Minibinder against a DUF3365 domain-containing protein: what each substitution did

Target, DUF3365 domain-containing protein from Myxococcia (possibly one domain of it): MRTHSLVAAALLSVACQRSAPPSPTRESDEALLARADSAAVRLSTTLRERLVAAIRSEGPAAAAEVCSRQAPEIVATLRRETGVTVGRSSLRLRSPADAAPSWVDGWLRAQGERPAAGVTGLRVVEGDRARVLRPIAIEGPCLLCHGEPDAIPAEVRAVLAARYPDDRATGYRVGDLRGALWAEATRSSGR
Starting binder, 91 residues: MLLDLDDDDEDDKALFNAYIREELEDAEELLEKAGDEDIREELDDKIFDFEVLFYYAKRYFGESKSARKLLKELYEDAYKSFEEFKEEHKL

In silico complex, binder last:
């Protein structure tokens, strides 16, 4: 550059000014997406831990109890603790009361009959709102509750019939798109 | 899996249970040796898959051809997942 003292100082000053610290009052897009995703992961982890514990202590039919009674409470608690609207939604409803938010339902319907492996999730920010969606695949253990009706163990069928008289969440195969794990976060004010 | 699971006799049931038990014992032995927490958590997940399979095989192997087909699919999925995990981590 020109002179070592003047030009170097000016360029360093301009570079420092251009890299001025981010506004302390605004969460970045990356941080907002990470908060949404972290809440979704925490929901998935918490539900898995409860399902594993219930199945190990009471058998696989206990999974229906976790999903019907504990899952709504876990979701509500995580929403309060994180401030993130988090949930888990199915393509085929076990209960009509478990209907997805419109943006999740729209995403699920857009996938059609594609297997989970061919599906990409969602990570978007629009203004102050982030939405994250992770596809959920049918895995082997899922078929104990979601497989062909006459392949579902009798103990599990009895619980499903008692708890979900309008059940439509059977007949899946490994690799099918089961549903979505999702989160919606609103940009927080910095402090 | 080499078994024809269309039949529900006791020899086929016993052999199927033995396949599951072998995988459980392998996974449990690996868990006892593992020090890495992430590896231990994944091994516990593999053990859980085989535990669920073993529970249902003991109770529902003879229920129907569809139940046996499901049990075979569960075994093949769990086995493949466990073999891929072992290969990935050189276990």
């Amino acid at each position: 550059m020109r002179t070592h003292s003047l030009v170097a100082a000016a360029l360093l000053s301009v570079a420092c000014q251009r890299s001025a610290p981010p506004s302390p009052t605004r969460e970045s897009d990356e941080a907002l997406l990470a908060r949404a995703d972290s809440a979704a992961v925490r929901l998935s982890t918490t539900l898995r831990e409860r399902l594993v514990a219930a199945i190990r202590s009471e058998g696989p039919a206990a999974a229906a109890e976790v999903c019907s009674r504990q899952a709504p409470e876990i979701v509500a608690t995580l929403r309060r603790e994180t401030g993130v609207t988090v949930g888990r939604s199915s393509l085929r409803l076990r209960s009509p009361a478990d209907a997805a938010p419109s943006w999740v339902d729209g995403w699920l319907r857009a996938q059609g009959e594609r297997p989970a492996a061919g599906v990409t999730g969602l990570r978007v920010v629009e203004g102050d709102r982030a939405r994250v969606l992770r596809p959920i695949a049918i895995e082997g253990p899922c078929l104990l509750c979601h497989g062909e009706p006459d392949a579902i163990p009798a103990e599990v069928r009895a619980v499903l019939a008692a708890r979900y008289p309008d059940d439509r969440a059977t007949g899946y195969r490994v690799g099918d798109l089961r549903g979505a794990l999702w989160a919606e976060a609103t940009r927080s004010s910095g402090r | 899996m080499l078994l024809d699971l269309d039949d529900d006799d006791e020899d086929d049931k016993a052999l199927f249970n033995a396949y599951i038990r072998e995988e459980l014992e392998d996974a449990e032995e690996l868990l006892e040796k593992a020090g890495d927490e992430d590896i231990r958590e994944e091994l516990d997940d593999k053990i859980f898959d085989f535990e669920v399979l073993f529970y249902y095989a003991k109770r529902y192997f003879g229920e129907s051809k569809s139940a046996r087909k499901l049990l075979k699919e569960l075994y093949e999925d769990a086995y493949k997942s466990f073999e891929e995990f072992k290969e990935e981590h050189k276990l």

Every structure and every change in binding described here was computed, not measured.

The first mutant changed tyrosine 55 to histidine. Tyr55 sits on the binder's second helix, where it lay against the target's Gly59 and Pro60 and hydrogen-bonded to the target's Glu155. Predicted affinity for the variant was at parity with the starting design, which remained the current lead. The binder settled in a shifted pose, with His55 against Ile55 and Arg56 of the target. The smaller ring probably found replacement contacts there, offsetting those it gave up.

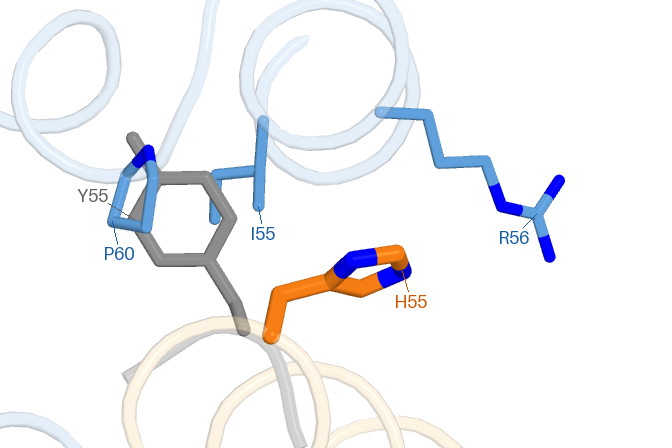
Tyrosine 55 to histidine, old side chain gray and new one orange, with target residues Ile55, Arg56 and Pro60 in blue and the old binder laid onto the new pose. These views use one predicted model apiece and draw its polar contacts as dashes; the description keeps to bonds found in a majority of the models.

The next mutant carried two substitutions, glutamate 51 to leucine and glutamate 63 to glutamine. Glu51, on helix 2, formed a salt bridge with the target's Arg56. Glu63, in the loop after that helix, paired with Arg157 and hydrogen-bonded to the backbone of Ala154. Predicted affinity stayed the same, and the lead did not change. Leu51 now rested on the target's Val52, while Gln63 had no steady contact. Greasy contact at 51 may have made up for lost charge pairing, though the two effects cannot be separated.

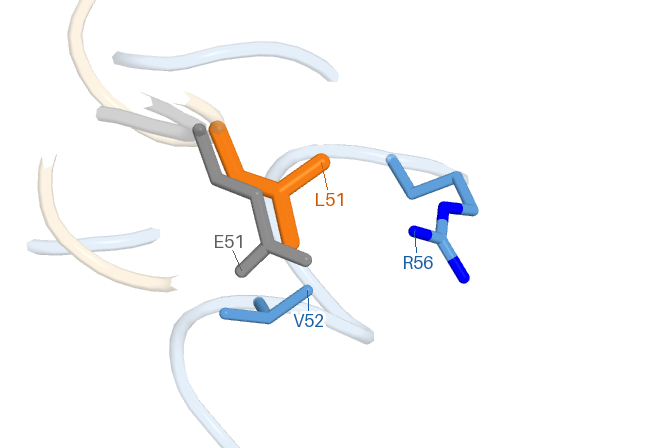
Glutamate 51 to leucine, with target residues Val52 and Arg56 and the old binder laid onto the new pose.

Another double mutant combined glutamate 51 to serine with leucine 70 to isoleucine. Glu51 again supplied the salt bridge to Arg56; Leu70, on helix 3, nestled against the target's Leu143 and Ala151. The verdict on this entry was a badly impaired binder by prediction, and the lead stood. The model gave no reliable placement for the complex, so new contacts cannot be read from it. Serine is too short and uncharged to replace glutamate's salt bridge, which may have contributed, but the blame cannot be divided between the two positions.

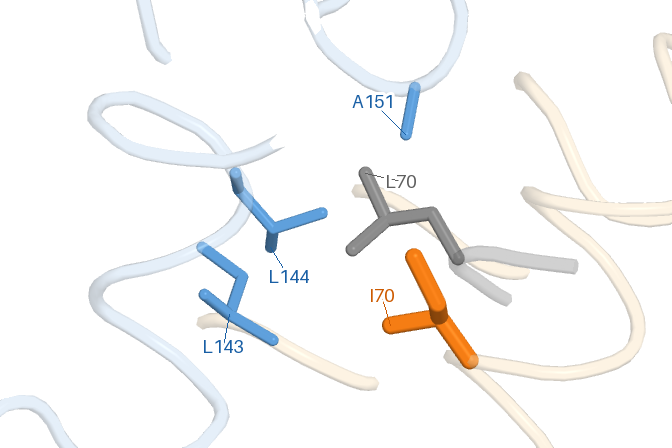
Leucine 70 to isoleucine, with target residues Leu143, Leu144 and Ala151.

Isoleucine 47 to valine came next. Ile47 is on helix 2 and made only marginal contact with the target's Arg56. Predicted binding was unaffected by the substitution, and the lead was kept. Val47 had the same marginal contact, while a few neighbors traded one target contact for another. Valine is only slightly smaller and just as greasy, which probably explains the small effect.

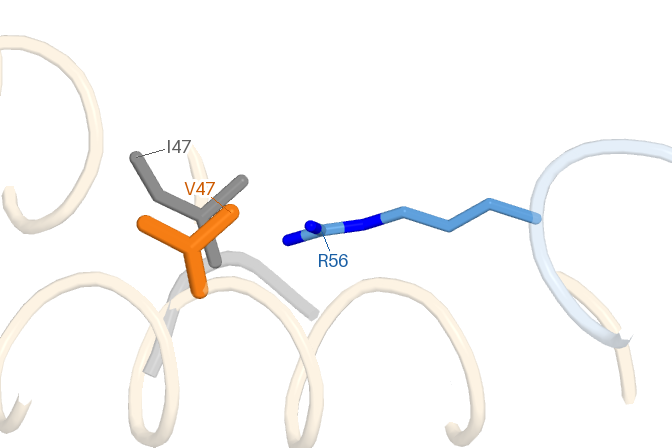
Isoleucine 47 to valine, with target residue Arg56.

The following mutant paired aspartate 44 to glutamate with tyrosine 55 to asparagine. Asp44 held a salt bridge with the target's Arg56, and Tyr55 had its contacts with Gly59, Pro60 and Glu155. Introduced into the current lead, the pair left predicted binding essentially unchanged, and neither was carried forward. Glu44 lost its steady contact, Asn55 leaned on Ile55, and the pose shifted. New contacts elsewhere, including binder Phe48 on Arg48, may have balanced the losses.

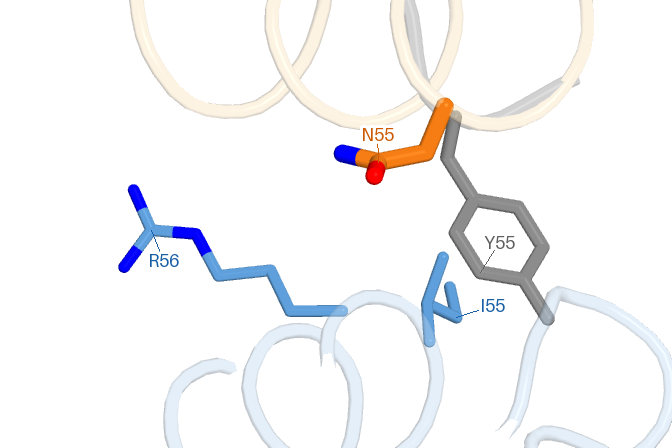
Tyrosine 55 to asparagine, with target residues Ile55 and Arg56 and the old binder laid onto the new pose.

Aspartate 49 to glutamate was then tried. Asp49, on helix 2, rested against the target's Pro141. Predicted affinity for this variant was again at parity, so aspartate stayed in the lead. Glu49 kept only a faint contact with Pro141. The substitution lengthened the side chain but preserved its negative charge, which may be why little changed.

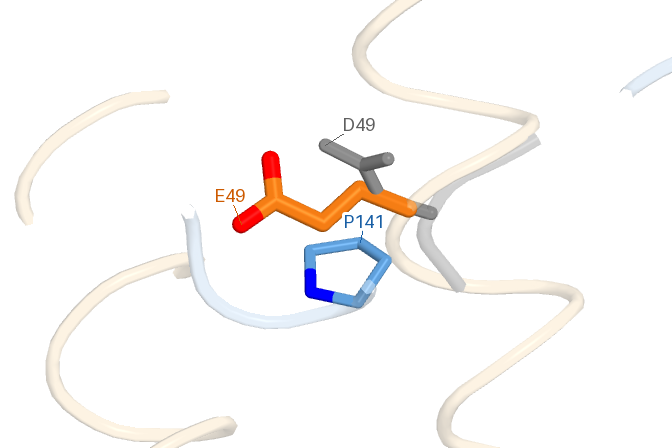
Aspartate 49 to glutamate, with target residue Pro141.

The next mutant took glutamate 51 to methionine, once more replacing the salt bridge to Arg56. Predicted affinity stayed the same, and the lead was retained. Met51 lay on Val52 and Arg56 of the target in a shifted pose, and Asp44's salt bridge with Arg56 was lost as well. As with leucine, a greasy side chain seems able to substitute for charge here without adding anything overall.

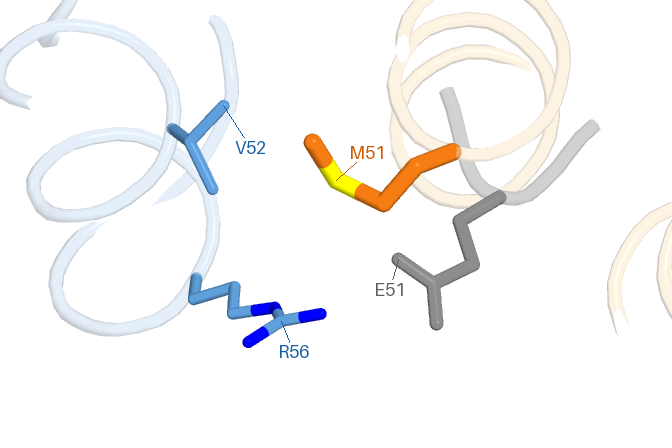
Glutamate 51 to methionine, with target residues Val52 and Arg56 and the old binder laid onto the new pose.

Aspartate 45 to alanine removed a helix 2 side chain that formed a salt bridge with the target's Arg48. The entry's verdict was an equivalent binder by prediction, and the lead kept its aspartate. Ala45 had no steady target contact, but the pose shifted and both Phe48 and Val52 of the binder gained contact with Pro141. This suggests that the salt bridge, probably exposed to water, contributed little overall.

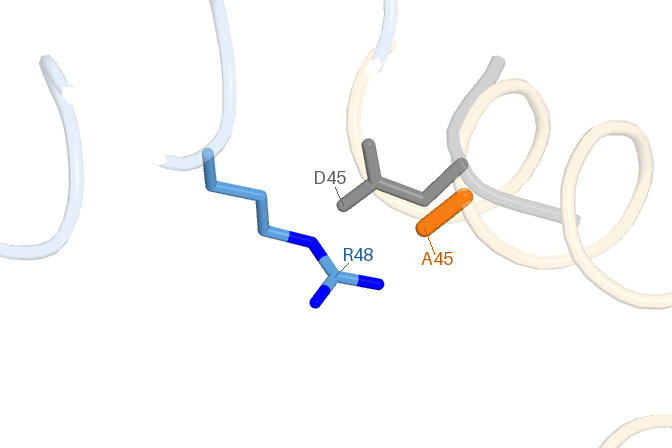
Aspartate 45 to alanine, with target residue Arg48 and the old binder laid onto the new pose.

Position 49 was then revisited with aspartate 49 to asparagine, starting from the same contact with Pro141. Predicted binding was enhanced by the substitution, a plain gain, and Asn49 was carried into the new lead. Asparagine kept the contact with Pro141, while binder Ser66 lost its hydrogen bond to the target's Asp150. Asparagine is nearly the same size as aspartate but neutral, so the likely benefit was shedding a negative charge that had no positive partner on the target.

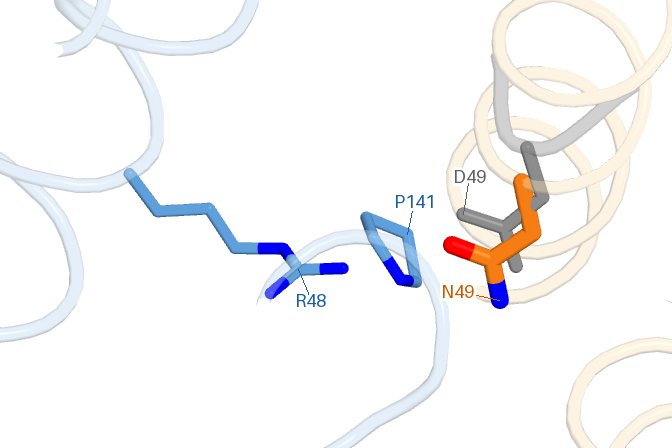
Aspartate 49 to asparagine, with target residues Arg48 and Pro141.

In that lead, tyrosine 55 to tryptophan was introduced. Tyr55 was touching Pro60 and hydrogen-bonding to Glu155. With tryptophan in place, predicted binding improved by a large margin, and Trp55 joined Asn49 in the lead. It covered Pro60, Pro153 and Glu155, and the side chains of binder Tyr56 and Tyr60 gained hydrogen bonds to the backbones of Ala151 and Ala154. The larger aromatic surface, well suited to prolines, probably outweighed the lost hydrogen bond.

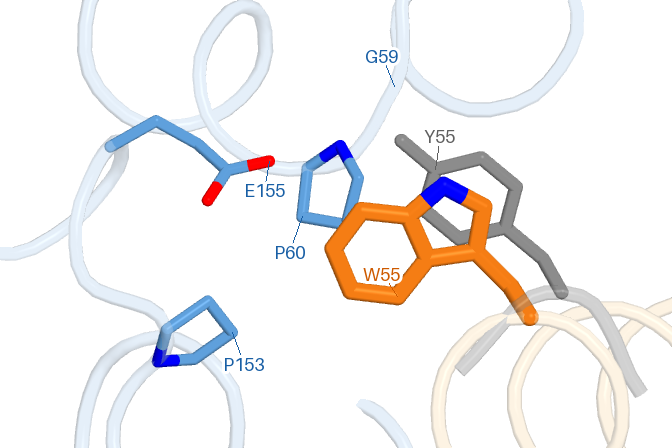
Tyrosine 55 to tryptophan, with target residues Gly59, Pro60, Pro153 and Glu155.

Asparagine 49 to tyrosine tested an aromatic residue beside Pro141. The variant was predicted to be at parity with the current lead, which kept its asparagine. Tyr49 reached both Gly140 and Pro141, but on helix 3 Glu73 lost its contacts with Leu143 and Arg173, and Asp77 lost its hydrogen bond to the backbone of Gly140. The added contact was probably offset by those losses.

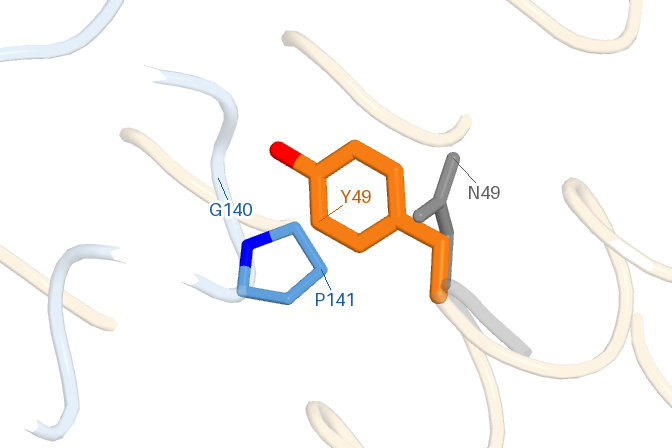
Asparagine 49 to tyrosine, with target residues Gly140 and Pro141.

Isoleucine 47 to glutamine returned to the position that only grazed Arg56. Predicted affinity went down sharply, and isoleucine stayed. Gln47 touched Arg56 just as lightly, while Asn49 lost its contact with Pro141 and Tyr60 its hydrogen bond to Ala154. The direct contacts do not explain so large a drop. Since valine was tolerated, the position may need a greasy side chain to support the binder's own fold.

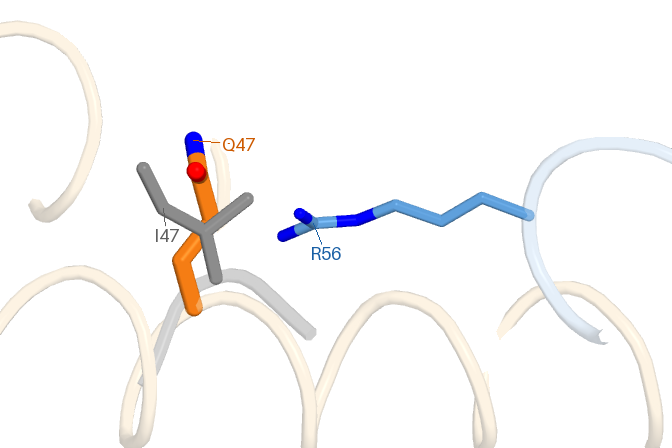
Isoleucine 47 to glutamine, with target residue Arg56.

Serine 66 to alanine altered the start of helix 3, where Ser66 lay against the target's Asp150 and Ala151. The verdict was a severely impaired binder by prediction, and serine was kept. Ala66 retained only slight contact with those two residues, and Tyr60 again lost its hydrogen bond. Loss of the polar hydroxyl beside charged Asp150 is a plausible cause.

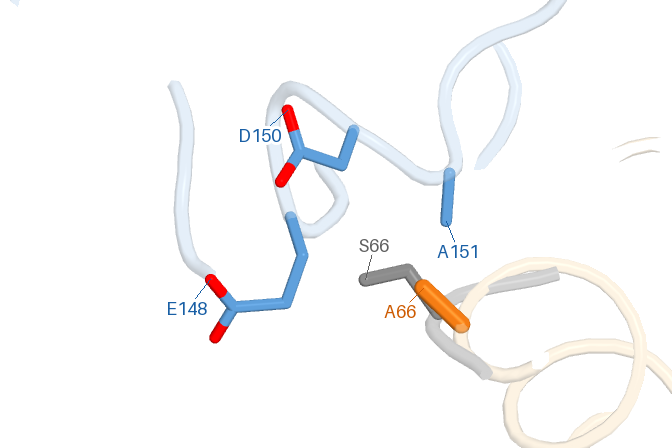
Serine 66 to alanine, with target residues Glu148, Asp150 and Ala151.

A double mutant joined isoleucine 20 to valine with aspartate 77 to alanine. Ile20, on helix 1, had no steady target contact. Asp77, on helix 3, touched Gly140 and Val174 and hydrogen-bonded to the backbone of Gly140. Predicted binding was greatly diminished by the pair, and neither entered the lead. Ala77 kept only Val174. Losing a polar side chain that held Gly140 may have mattered, but a contribution from position 20 cannot be excluded.

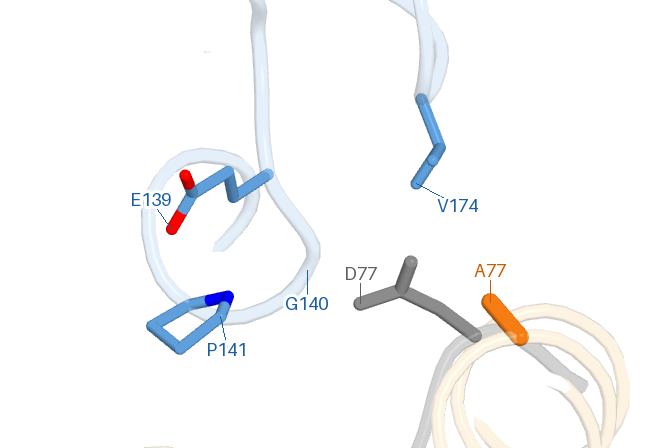
Aspartate 77 to alanine, with target residues Glu139, Gly140, Pro141 and Val174.

Glutamate 73 to asparagine changed a helix 3 residue that touched Leu143, Arg173 and Val174 and hydrogen-bonded to the backbone of Val174. Introduced into the current lead, it weakened predicted binding severely, so glutamate remained. Asn73 had no steady target contact. It is shorter and lacks the negative charge that suits Arg173, a likely reason for the loss.

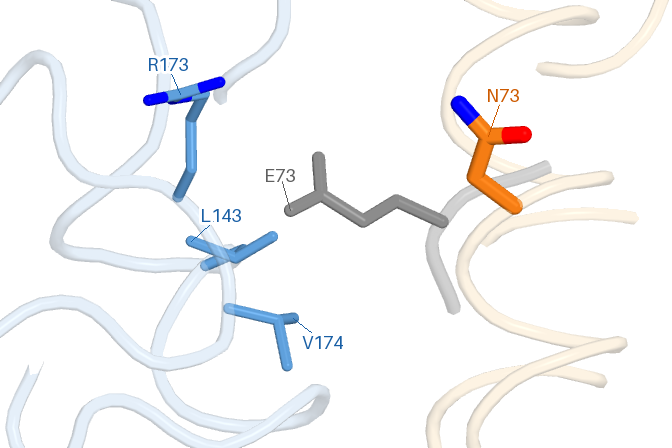
Glutamate 73 to asparagine, with target residues Leu143, Arg173 and Val174.

The next pair was aspartate 44 to glutamate, again removing the partner of Arg56, and alanine 67 to valine. Ala67, on helix 3, only skimmed the target's Ala151. The variant showed a large loss of predicted affinity, and the lead was unchanged. Val67 pressed on Pro153, Glu44 had no steady contact, and the pose shifted. Extra bulk at 67 may have disturbed the fit, although the pair does not prove it.

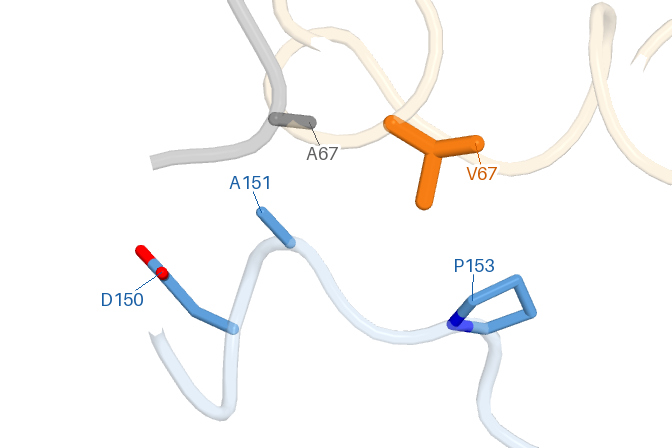
Alanine 67 to valine, with target residues Asp150, Ala151 and Pro153 and the old binder laid onto the new pose.

The last mutant changed leucine 70 and leucine 74 to methionine together. Leu70 touched Leu143 and Ala151; Leu74, one turn further along helix 3, touched Gly140. Predicted affinity went up plainly, and both methionines were carried forward. Met70 kept its earlier contacts and added Gly147, while Met74 stayed on Gly140. Methionine's longer, flexible side chain may fill this surface better, but the gain cannot be assigned to either position alone.

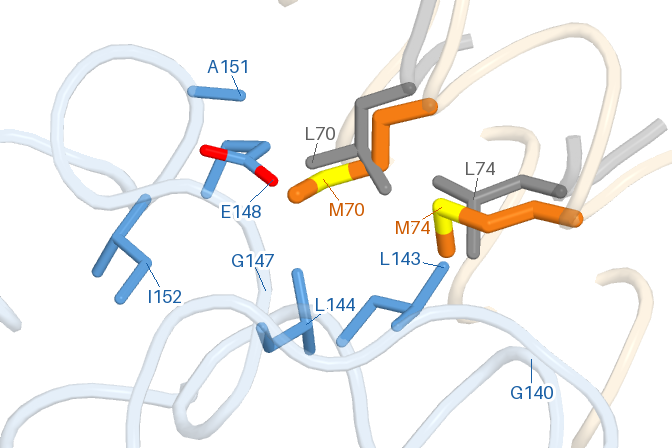
Leucines 70 and 74 to methionine, with target residues Gly140, Leu143, Leu144, Gly147, Glu148, Ala151 and Ile152.

That mutant was the overall best. It carries Asn49, Trp55, Met70 and Met74, and its predicted binding is far better than the starting design's.

Final binder: MLLDLDDDDEDDKALFNAYIREELEDAEELLEKAGDEDIREELDDKIFNFEVLFWYAKRYFGESKSARKMLKEMYEDAYKSFEEFKEEHKL

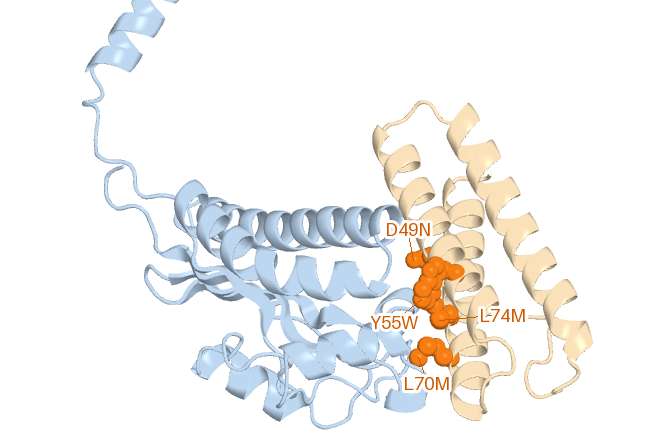
The whole final complex, target pale blue and binder pale orange, with the side chains that differ from the start as orange spheres.

For this target, the predictions favor a broad aromatic side chain at binder position 55, over Pro60 and Pro153; histidine and asparagine gave no gain there. At 49, beside Pro141, they favor a neutral side chain of modest size: glutamate did not improve on aspartate, nor tyrosine on asparagine. Along helix 3, they favor Glu73 near Arg173 and Val174, and Ser66 beside Asp150. Asp77 on Gly140 also looks worth keeping, though it was tested only alongside another substitution. Flexible, greasy side chains at 70 and 74 suit the surface around Leu143 and Gly140, with credit shared between them. Position 47 should stay greasy despite its slight target contact. The acidic residues facing Arg48 and Arg56 appear more forgiving: alanine at 45 and methionine at 51 each held parity. What to avoid is a polar residue at 47, trimming Ser66 or Glu73 and, more tentatively, added bulk at 67.